A minibinder against the small ribosomal subunit protein bS6

The surface covered by this binder is a face of beta sheet, with its bordering loops and helix, on the small ribosomal subunit protein bS6 from Cytophagales. It mixes aliphatic and aromatic side chains with charged ones. Nothing here comes from an assay: structures and effects on binding alike are a model's predictions.

The target sequence is: MNHYETVFILNPVLAEEQSKDAVEKFVKVLAKANATVVNTEHWGLKKMAYPIQNKSTGYYNLIEFTAAPEVVSTLETEFRRDESVMRFLTVAQDKHFQEYAERRRNGEFNRAKEAPKERKRNEKAAI

The starting binder, of 93 residues, is: GYIEWTPAIMRDILMYAVDIIYVARRGGPPEKVTTENEDGIEVSMSLKEKVSENKLILDVEIIDKDGNEYLYEITLIRDEKTGVWTLYKRYLN

Structure prediction before any mutation:
């Protein structure tokens, strides 16, 4: 089971209640495919960075879920079938170990003031 | 220096990633995009390189409330079988 986040943008002509109903539809698609929905976020009506087809705004939404990889194609097929979905992006997140390791490589600068002095001078091959 | 990515910063990055990927994959030249200043933090993103239809490299600039700049590189890789993107970040300054 992998951890995924999907961002999708809904047509701004929808009423706010209709946009929430659409999100609930995709939550049900995921549940029916044996995914576990971890979180949903309604980011509201936002300006799109690059408007297409005379639309400059849309309702941005996030669903965070865990699933087998094949579930993502099921979800994205349902996105393509829904005329109210203008754009979508599904991102895999690293498992907790790899996410943790990546954060440690980046996070050493967050804590450099308190966690002194890993000098690796002797391990570098001075040329 | 770098800044820890908050949920708000990650949201801004994902918002613009979906748009940049859309334009880049349709052959248009994506322009630099800058988010609205939410919480006093500014996020700007642009396409650095389209390596392939399934690999993009983005530049990210984050400016905090005090005007400090933080530069990152994001590599986006798409799995052709699933359509799933993986995001890797690396700080630059």
């Amino acid at each position: 089971m992998n951890h995924y986040e999907t961002v999708f943008i809904l047509n701004p002509v929808l009423a706010e209640e209709q946009s929430k109903d659409a999100v609930e539809k995709f939550v049900k698609v995921l549940a029916k495919a044996n995914a576990t929905v971890v979180n949903t976020e309604h980011w509201g009506l936002k300006k799109m960075a690059y408007p297409i087809q005379n639309k400059s705004t849309g309702y941005y939404n996030l669903i965070e879920f865990t699933a087998a990889p094949e579930v993502v194609s099921t979800l994205e097929t349902e996105f393509r079938r829904d005329e109210s979905v203008m754009r979508f992006l599904t991102v895999a997140q690293d498992k907790h170990f790899q996410e943790y390791a990546e954060r440690r490589r980046n996070g050493e600068f967050n804590r450099a003031k308190e966690a002194p002095k890993e000098r690796k001078r002797n391990e570098k091959a001075a040329i | 220096g770098y800044i820890e990515w908050t949920p708000a910063i990650m949201r801004d990055i994902l918002m613009y990633a979906v748009d940049i990927i859309y334009v880049a994959r349709r052959g248009g030249p994506p322009e630099k995009v800058t988010t609205e200043n939410e919480d006093g933090i500014e996020v700007s993103m642009s396409l650095k390189e389209k390596v392939s239809e399934n690999k993009l490299i983005l530049d990210v600039e984050i400016i905090d409330k005090d005007g400090n700049e933080y530069l990152y590189e994001i590599t986006l890789i798409r799995d052709e079988k699933t359509g799933v993107w993986t995001l890797y970040k690396r700080y630059l300054n």

The binder lays its first helix across the sheet, with Leu14 on the target's Val7, Met15 on its Trp43, Lys46 and Tyr60, and Asp19 beside its Ala49. On the binder's fourth strand, Trp85 forms backbone hydrogen bonds with the target's Thr90 and Ala92. Every mutation is in the binder, and each mutant is made from, and compared with, the best design so far, called the working design.

The first mutant has valine in place of Tyr2, phenylalanine in place of Met15 and leucine in place of Val84. Next to the working design, it is predicted to bind far worse. Tyr2, in a loop, has no regular partner, but Met15 lies on the target's Trp43, Lys46 and Tyr60, and Val84 against its Tyr4, Val72 and Ala92. Added bulk may crowd either site, though the model cannot place the mutant reliably and no single mutation can be blamed.

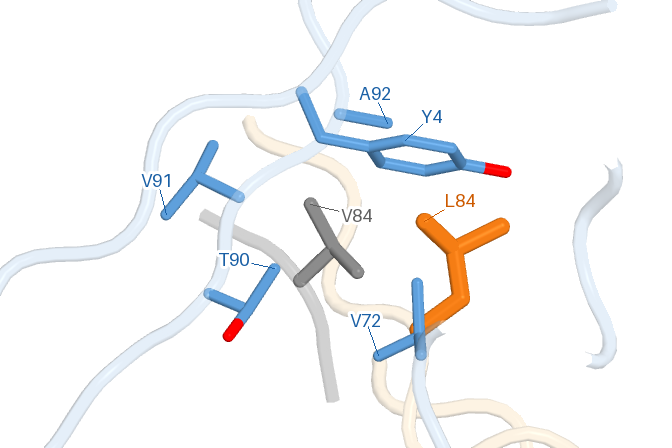
Leucine in place of Val84 near the target's Tyr4, Val72 and Ala92, with the old side chain gray, the new one orange and target residues blue. Throughout, dashed lines are the polar contacts of just the one model drawn; the description keeps to bonds found in a majority of the models.

For tyrosine in place of Arg11 with leucine in place of Asp19, both on the helix, the predicted effect on binding is neutral. Tyr11 keeps the contact with the target's Trp43, hydrogen-bonds to its Glu41 and touches its Arg104. Leu19 gives up aspartate's hydrogen bond to the target's Tyr60 and salt bridge to its Arg87, but nestles among its Ile9, Met48, Ala49 and Tyr50. New packing may offset the lost polar bonds.

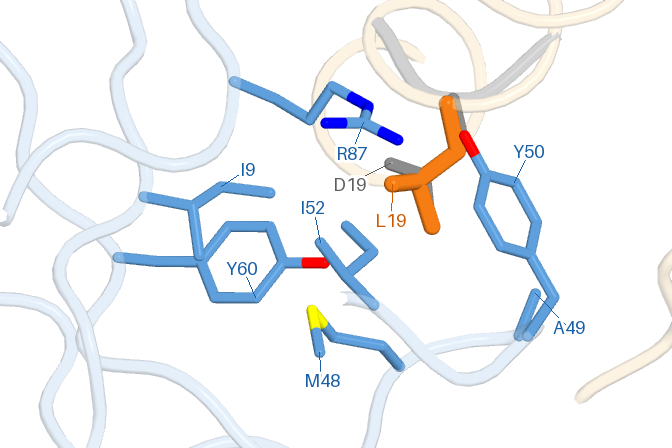
Leucine in place of Asp19, with the target's Ile9, Met48, Ala49, Tyr50, Tyr60 and Arg87.

With histidine in place of Tyr22, the modelled interface binds about the same. This helix position stays against the target's Arg87 but loses its Ile52, a contact that appears dispensable.

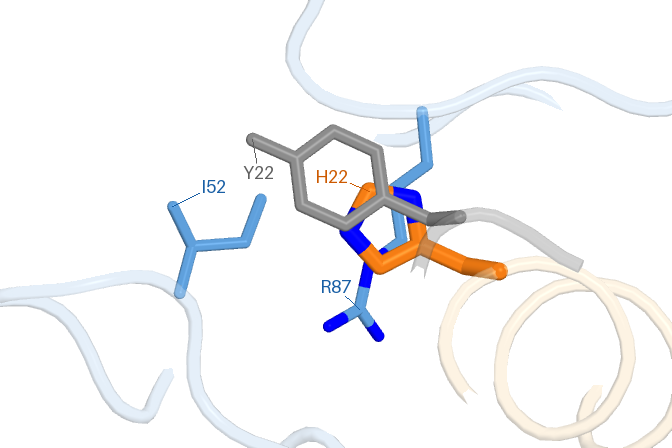
Histidine in place of Tyr22, beside the target's Ile52 and Arg87.

Glutamine in place of Tyr2 has little effect on predicted binding. Neither loop side chain engages the target. The binder shifts, bringing its Met10 to the target's Tyr100 and its Leu87 to the target's Phe97, without evident benefit.

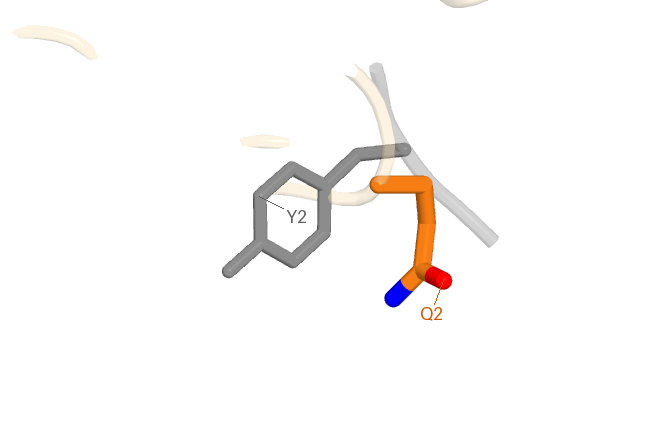
Glutamine in place of Tyr2, with no target residue close enough to show.

With arginine in place of Met15 and leucine in place of Ala17, predicted binding is stronger than that of the working design. Arg15 leaves the target's Trp43, keeps its Lys46 and Tyr60, and hydrogen-bonds to the backbone of its Lys47, despite the positive charge of Lys46 nearby. Leu17, on the same helix, rests on the target's Leu89, which alanine only grazes. Either the new bond or the fuller hydrophobic contact could account for the gain, and both mutations are carried forward.

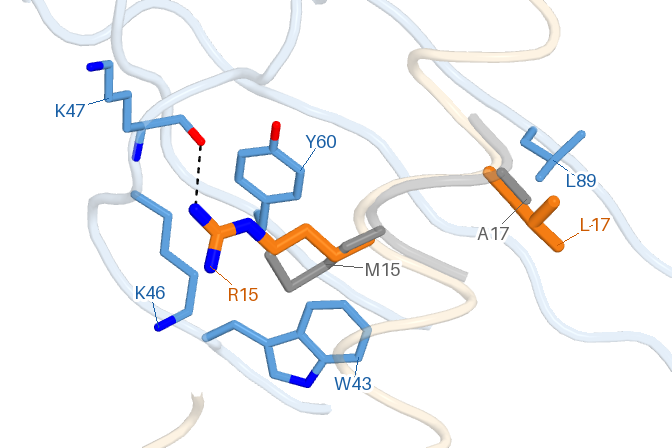
Arginine in place of Met15 and leucine in place of Ala17, with the target's Trp43, Lys46, Lys47, Tyr60 and Leu89.

Next to this working design, a mutant with phenylalanine in place of Glu31 and methionine in place of Trp85 is expected to bind worse. In the loop, Phe31 trades a backbone hydrogen bond to the target's Tyr50 for packing on its Ala49 and Tyr50. Met85 touches the target's Leu89 and Val91 and keeps the backbone bond to its Ala92, but loses the one to its Thr90. The two missing bonds may outweigh the added nonpolar contact.

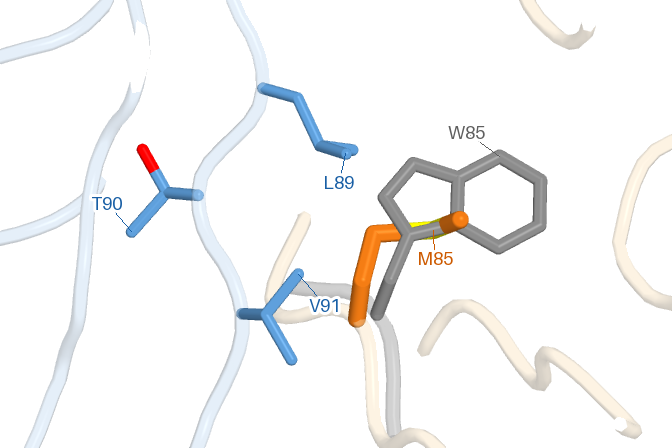
Methionine in place of Trp85, by the target's Leu89, Thr90 and Val91.

For phenylalanine in place of Leu14, leucine in place of Lys48 and phenylalanine in place of Leu87, the computed effect on binding is unfavorable. Phe14 extends beyond the target's Val7 to its Glu5 and Phe97, while Phe87, on the fourth strand, exchanges the target's Phe97 for its Val91. Position 48, on the first strand, has no partner either way. The two rings may push the binder out of its seat, as its Thr82 and Lys89 both lose their contacts.

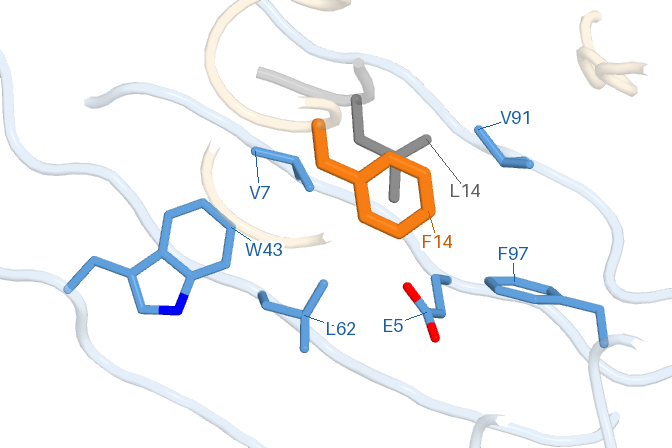
Phenylalanine in place of Leu14, among the target's Glu5, Val7 and Phe97.

With glutamine in place of Asn93, the interface is predicted to bind much as before. Neither amide at the binder's C terminus holds on to the target.

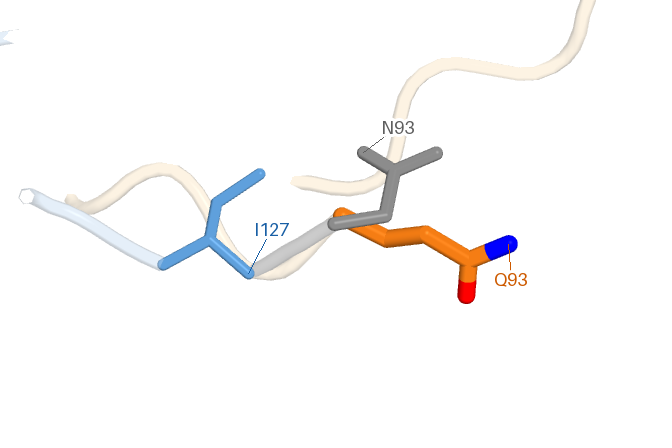
Glutamine in place of Asn93, with the target's Ile127.

Glutamate in place of Asp19 improves predicted binding. It keeps the hydrogen bonds to the target's Tyr60 and Ala49 backbone, adds one to its Tyr50 backbone, and gains packing on its Ile9 and Met48. The salt bridge to the target's Arg87 disappears. One extra methylene seems to supply the packing seen with leucine while retaining a carboxylate to accept hydrogen bonds from the loop. Glu19 joins the working design.

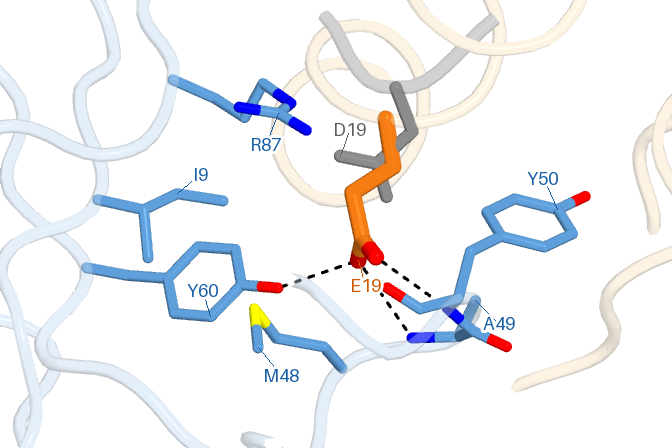
Glutamate in place of Asp19, with the target's Ile9, Met48, Ala49, Tyr50, Tyr60 and Arg87.

With histidine in place of Glu19, arginine in place of Lys81 and glutamate in place of Gly83, modelled binding is far weaker than that of the working design. His19 still bonds to the target's Tyr60 but loses its Ile9 and both backbone hydrogen bonds. Arg81, in a loop, loses lysine's faint touch on the target's Ser73. Glu83, on the fourth strand, forms a salt bridge with the target's Arg80 but lies near its like-charged Glu76. Lost bonds and repulsion may both contribute.

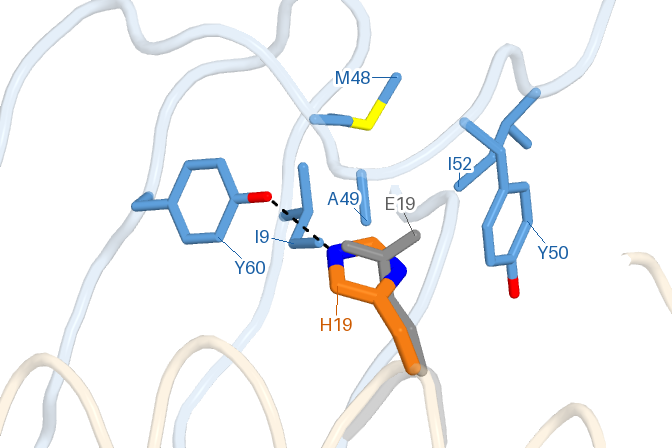
Histidine in place of Glu19, near the target's Ile9, Met48, Ala49, Tyr50 and Tyr60.

Next to the working design, the mutant with valine in place of Leu14 is predicted to bind worse. Both side chains touch the target's Val7, so the contacts alone do not explain the loss. The shorter, beta-branched valine may fill the site less well, and it is generally less suited to a helix.

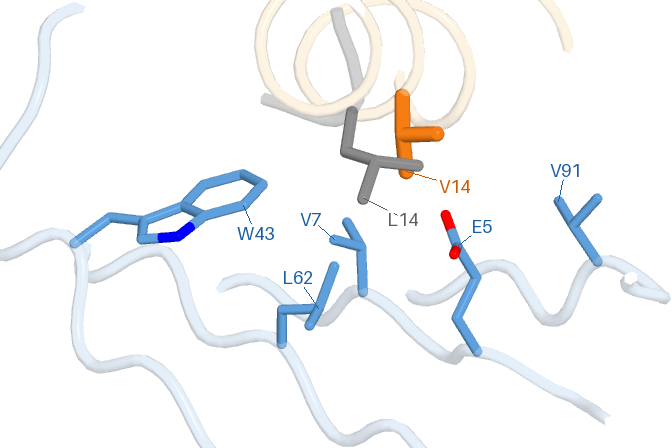
Valine in place of Leu14, with the target's Val7 and its neighbors.

For leucine in place of Ile74, alanine in place of Val84 and serine in place of Tyr88, the predicted effect on binding is favorable. Strand positions 74 and 88 make no lasting target contact before or after. Ala84 keeps the target's Tyr4 and Val72 but no longer packs on its Ala92, and the binder's Thr82 now reaches that same Val72. A smaller side chain may let this edge settle closer, although its effect is not isolated. All three mutations are kept.

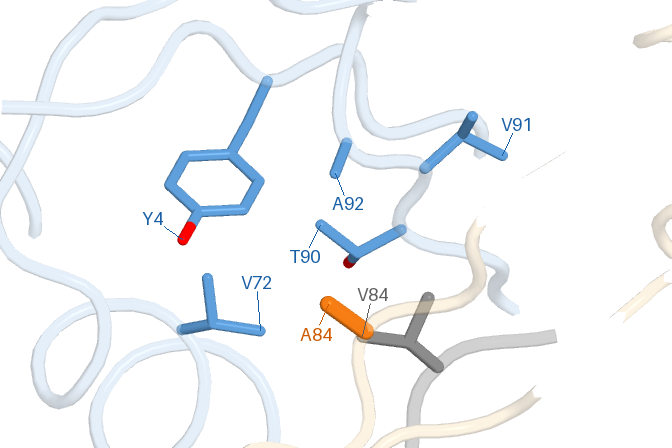
Alanine in place of Val84, by the target's Tyr4, Val72 and Ala92.

With phenylalanine in place of Tyr70, the computed interface binds no differently. The mutation removes a hydroxyl from a third-strand position that does not engage the target.

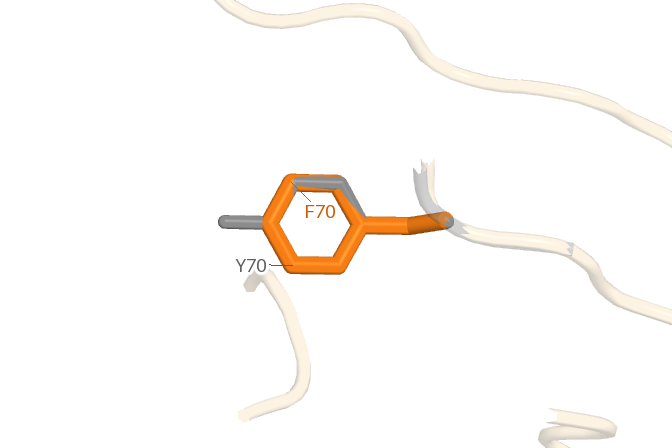
Phenylalanine in place of Tyr70, with no target residue nearby.

Tryptophan in place of Arg15, together with histidine in place of Asn68, impairs predicted binding. Trp15 still lies on the target's Lys46 and Tyr60 and removes the like-charge pairing, but lacks the hydrogen bond to its Lys47 backbone. Position 68, on the third strand, has no partner in either form, which makes that lost bond the likelier cause.

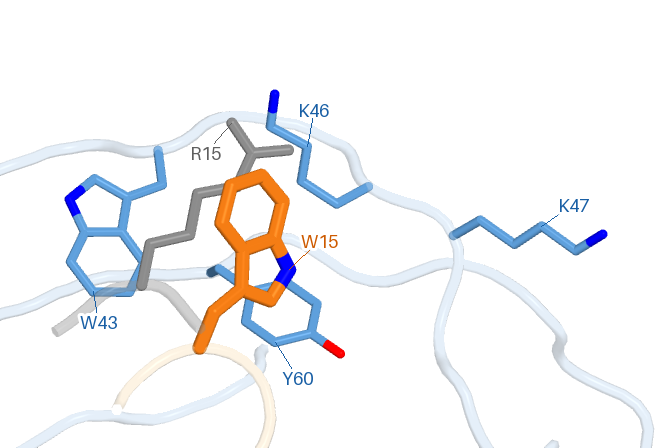
Tryptophan in place of Arg15, with the target's Trp43, Lys46, Lys47 and Tyr60.

With tyrosine in place of Leu14, glutamine in place of Arg15 and isoleucine in place of Glu69, expected binding is weaker than that of the working design. Tyr14 keeps the target's Val7, reaches its Leu62 and hydrogen-bonds to its Glu5, whereas Gln15 retains only its Tyr60. Position 69, on the third strand, stays out of contact. The binder's Glu19 also slips off the target's Ile9, suggesting that the gains at position 14 do not repay the losses along the helix.

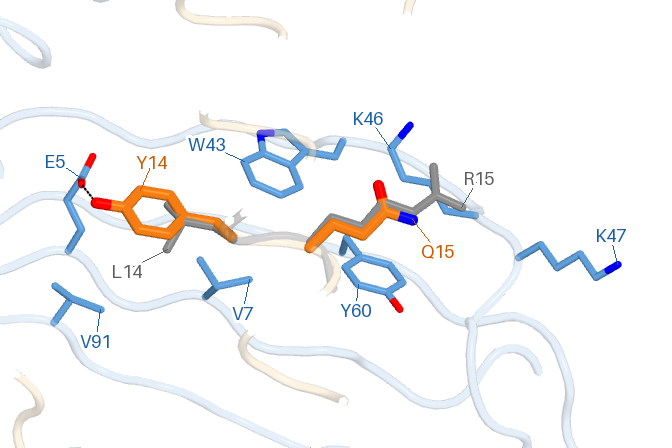
Tyrosine in place of Leu14 and glutamine in place of Arg15, with the target's Glu5, Val7, Lys46, Lys47 and Tyr60.

Next to the present working design, a mutant with histidine in place of Tyr22 is predicted to bind about equally well. Both rings rest on the target's Arg87, and histidine adds a hydrogen bond to it, perhaps too exposed to water to count for much.

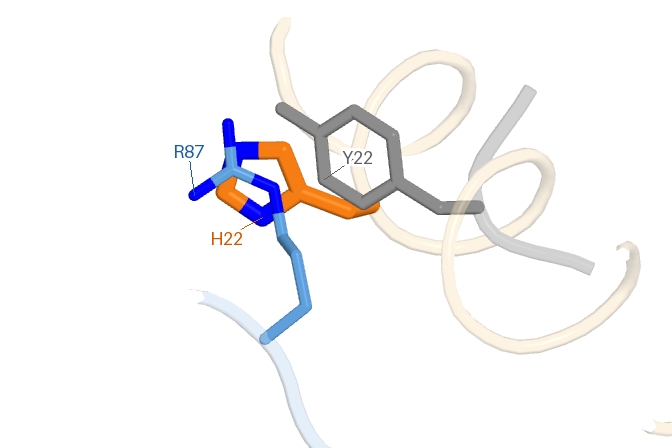
Histidine in place of Tyr22, beside the target's Arg87.

For leucine in place of Lys65, the modelled effect on binding is neutral. This loop position loses its charge but has no target partner either way.

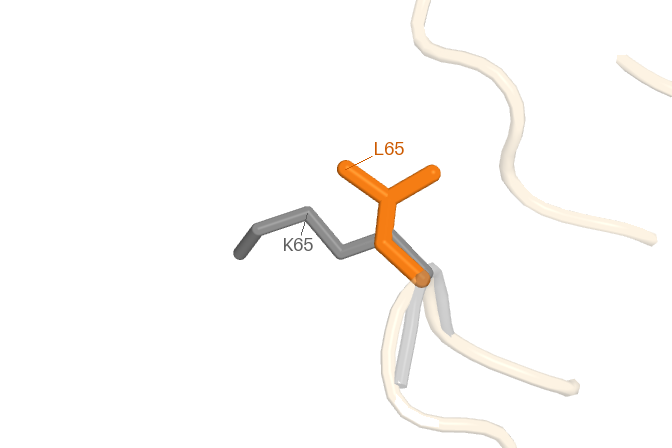
Leucine in place of Lys65, with no target residue in range.

With methionine in place of Leu74, the interface is expected to bind about the same. Neither hydrophobic side chain on the third strand makes sustained contact with the target.

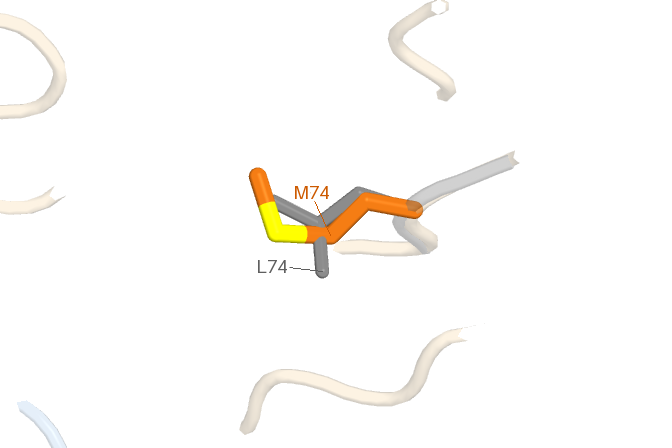
Methionine in place of Leu74, with no target residue close enough to show.

Proline in place of Tyr2, valine in place of Glu69 and glutamine in place of Tyr91 together leave predicted binding essentially unchanged. None of these loop and strand positions engages the target, before or after.

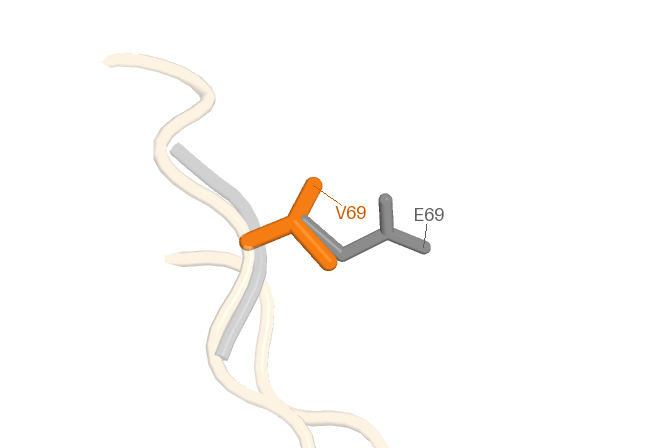
Valine in place of Glu69, with no target residue nearby.

The best design overall carries Arg15, Leu17, Glu19, Leu74, Ala84 and Ser88. It is predicted to bind far better than the starting binder, through a confidently modelled interface.

Its sequence is: GYIEWTPAIMRDILRYLVEIIYVARRGGPPEKVTTENEDGIEVSMSLKEKVSENKLILDVEIIDKDGNEYLYELTLIRDEKTGAWTLSKRYLN

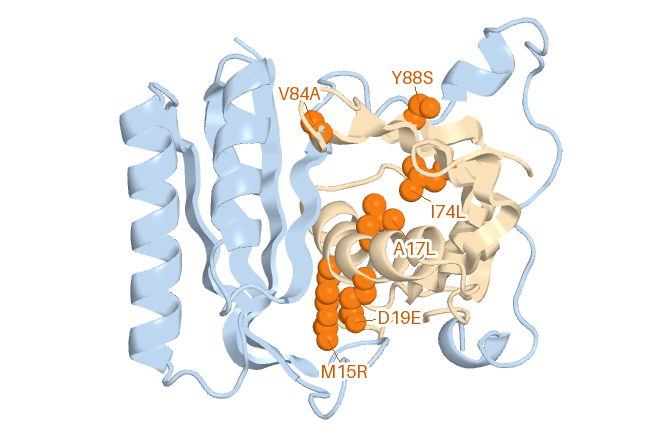
The final complex, with the target pale blue, the binder pale orange and side chains that differ from the start as orange spheres.

The predictions favor a binder that covers the sheet with a helix and pairs a strand with its edge. On the helix, they favor leucine at position 14 over the target's Val7, and aliphatic side chains at 17, 18 and 21 around its Leu89. Two long polar side chains anchor this packing: glutamate at 19, bonding to the target's Tyr60 and the backbone of its Ala49 and Tyr50, and arginine at 15, reaching its Lys47 backbone. On the strand, they favor a small residue at 84 against the target's Tyr4 and Val72, and tryptophan at 85 with both backbone bonds intact. The evidence is firmest for Glu19 and Leu14, where single mutations show a difference.

The predictions disfavor valine at 14 and, less certainly because other mutations accompany them, aromatic rings at 14 or 15, histidine at 19, a larger residue at 84 and an acid at 83 beside the target's Glu76. Position 22 accepts either tyrosine or histidine, and mutants altered only at positions without target contacts show little change in predicted binding.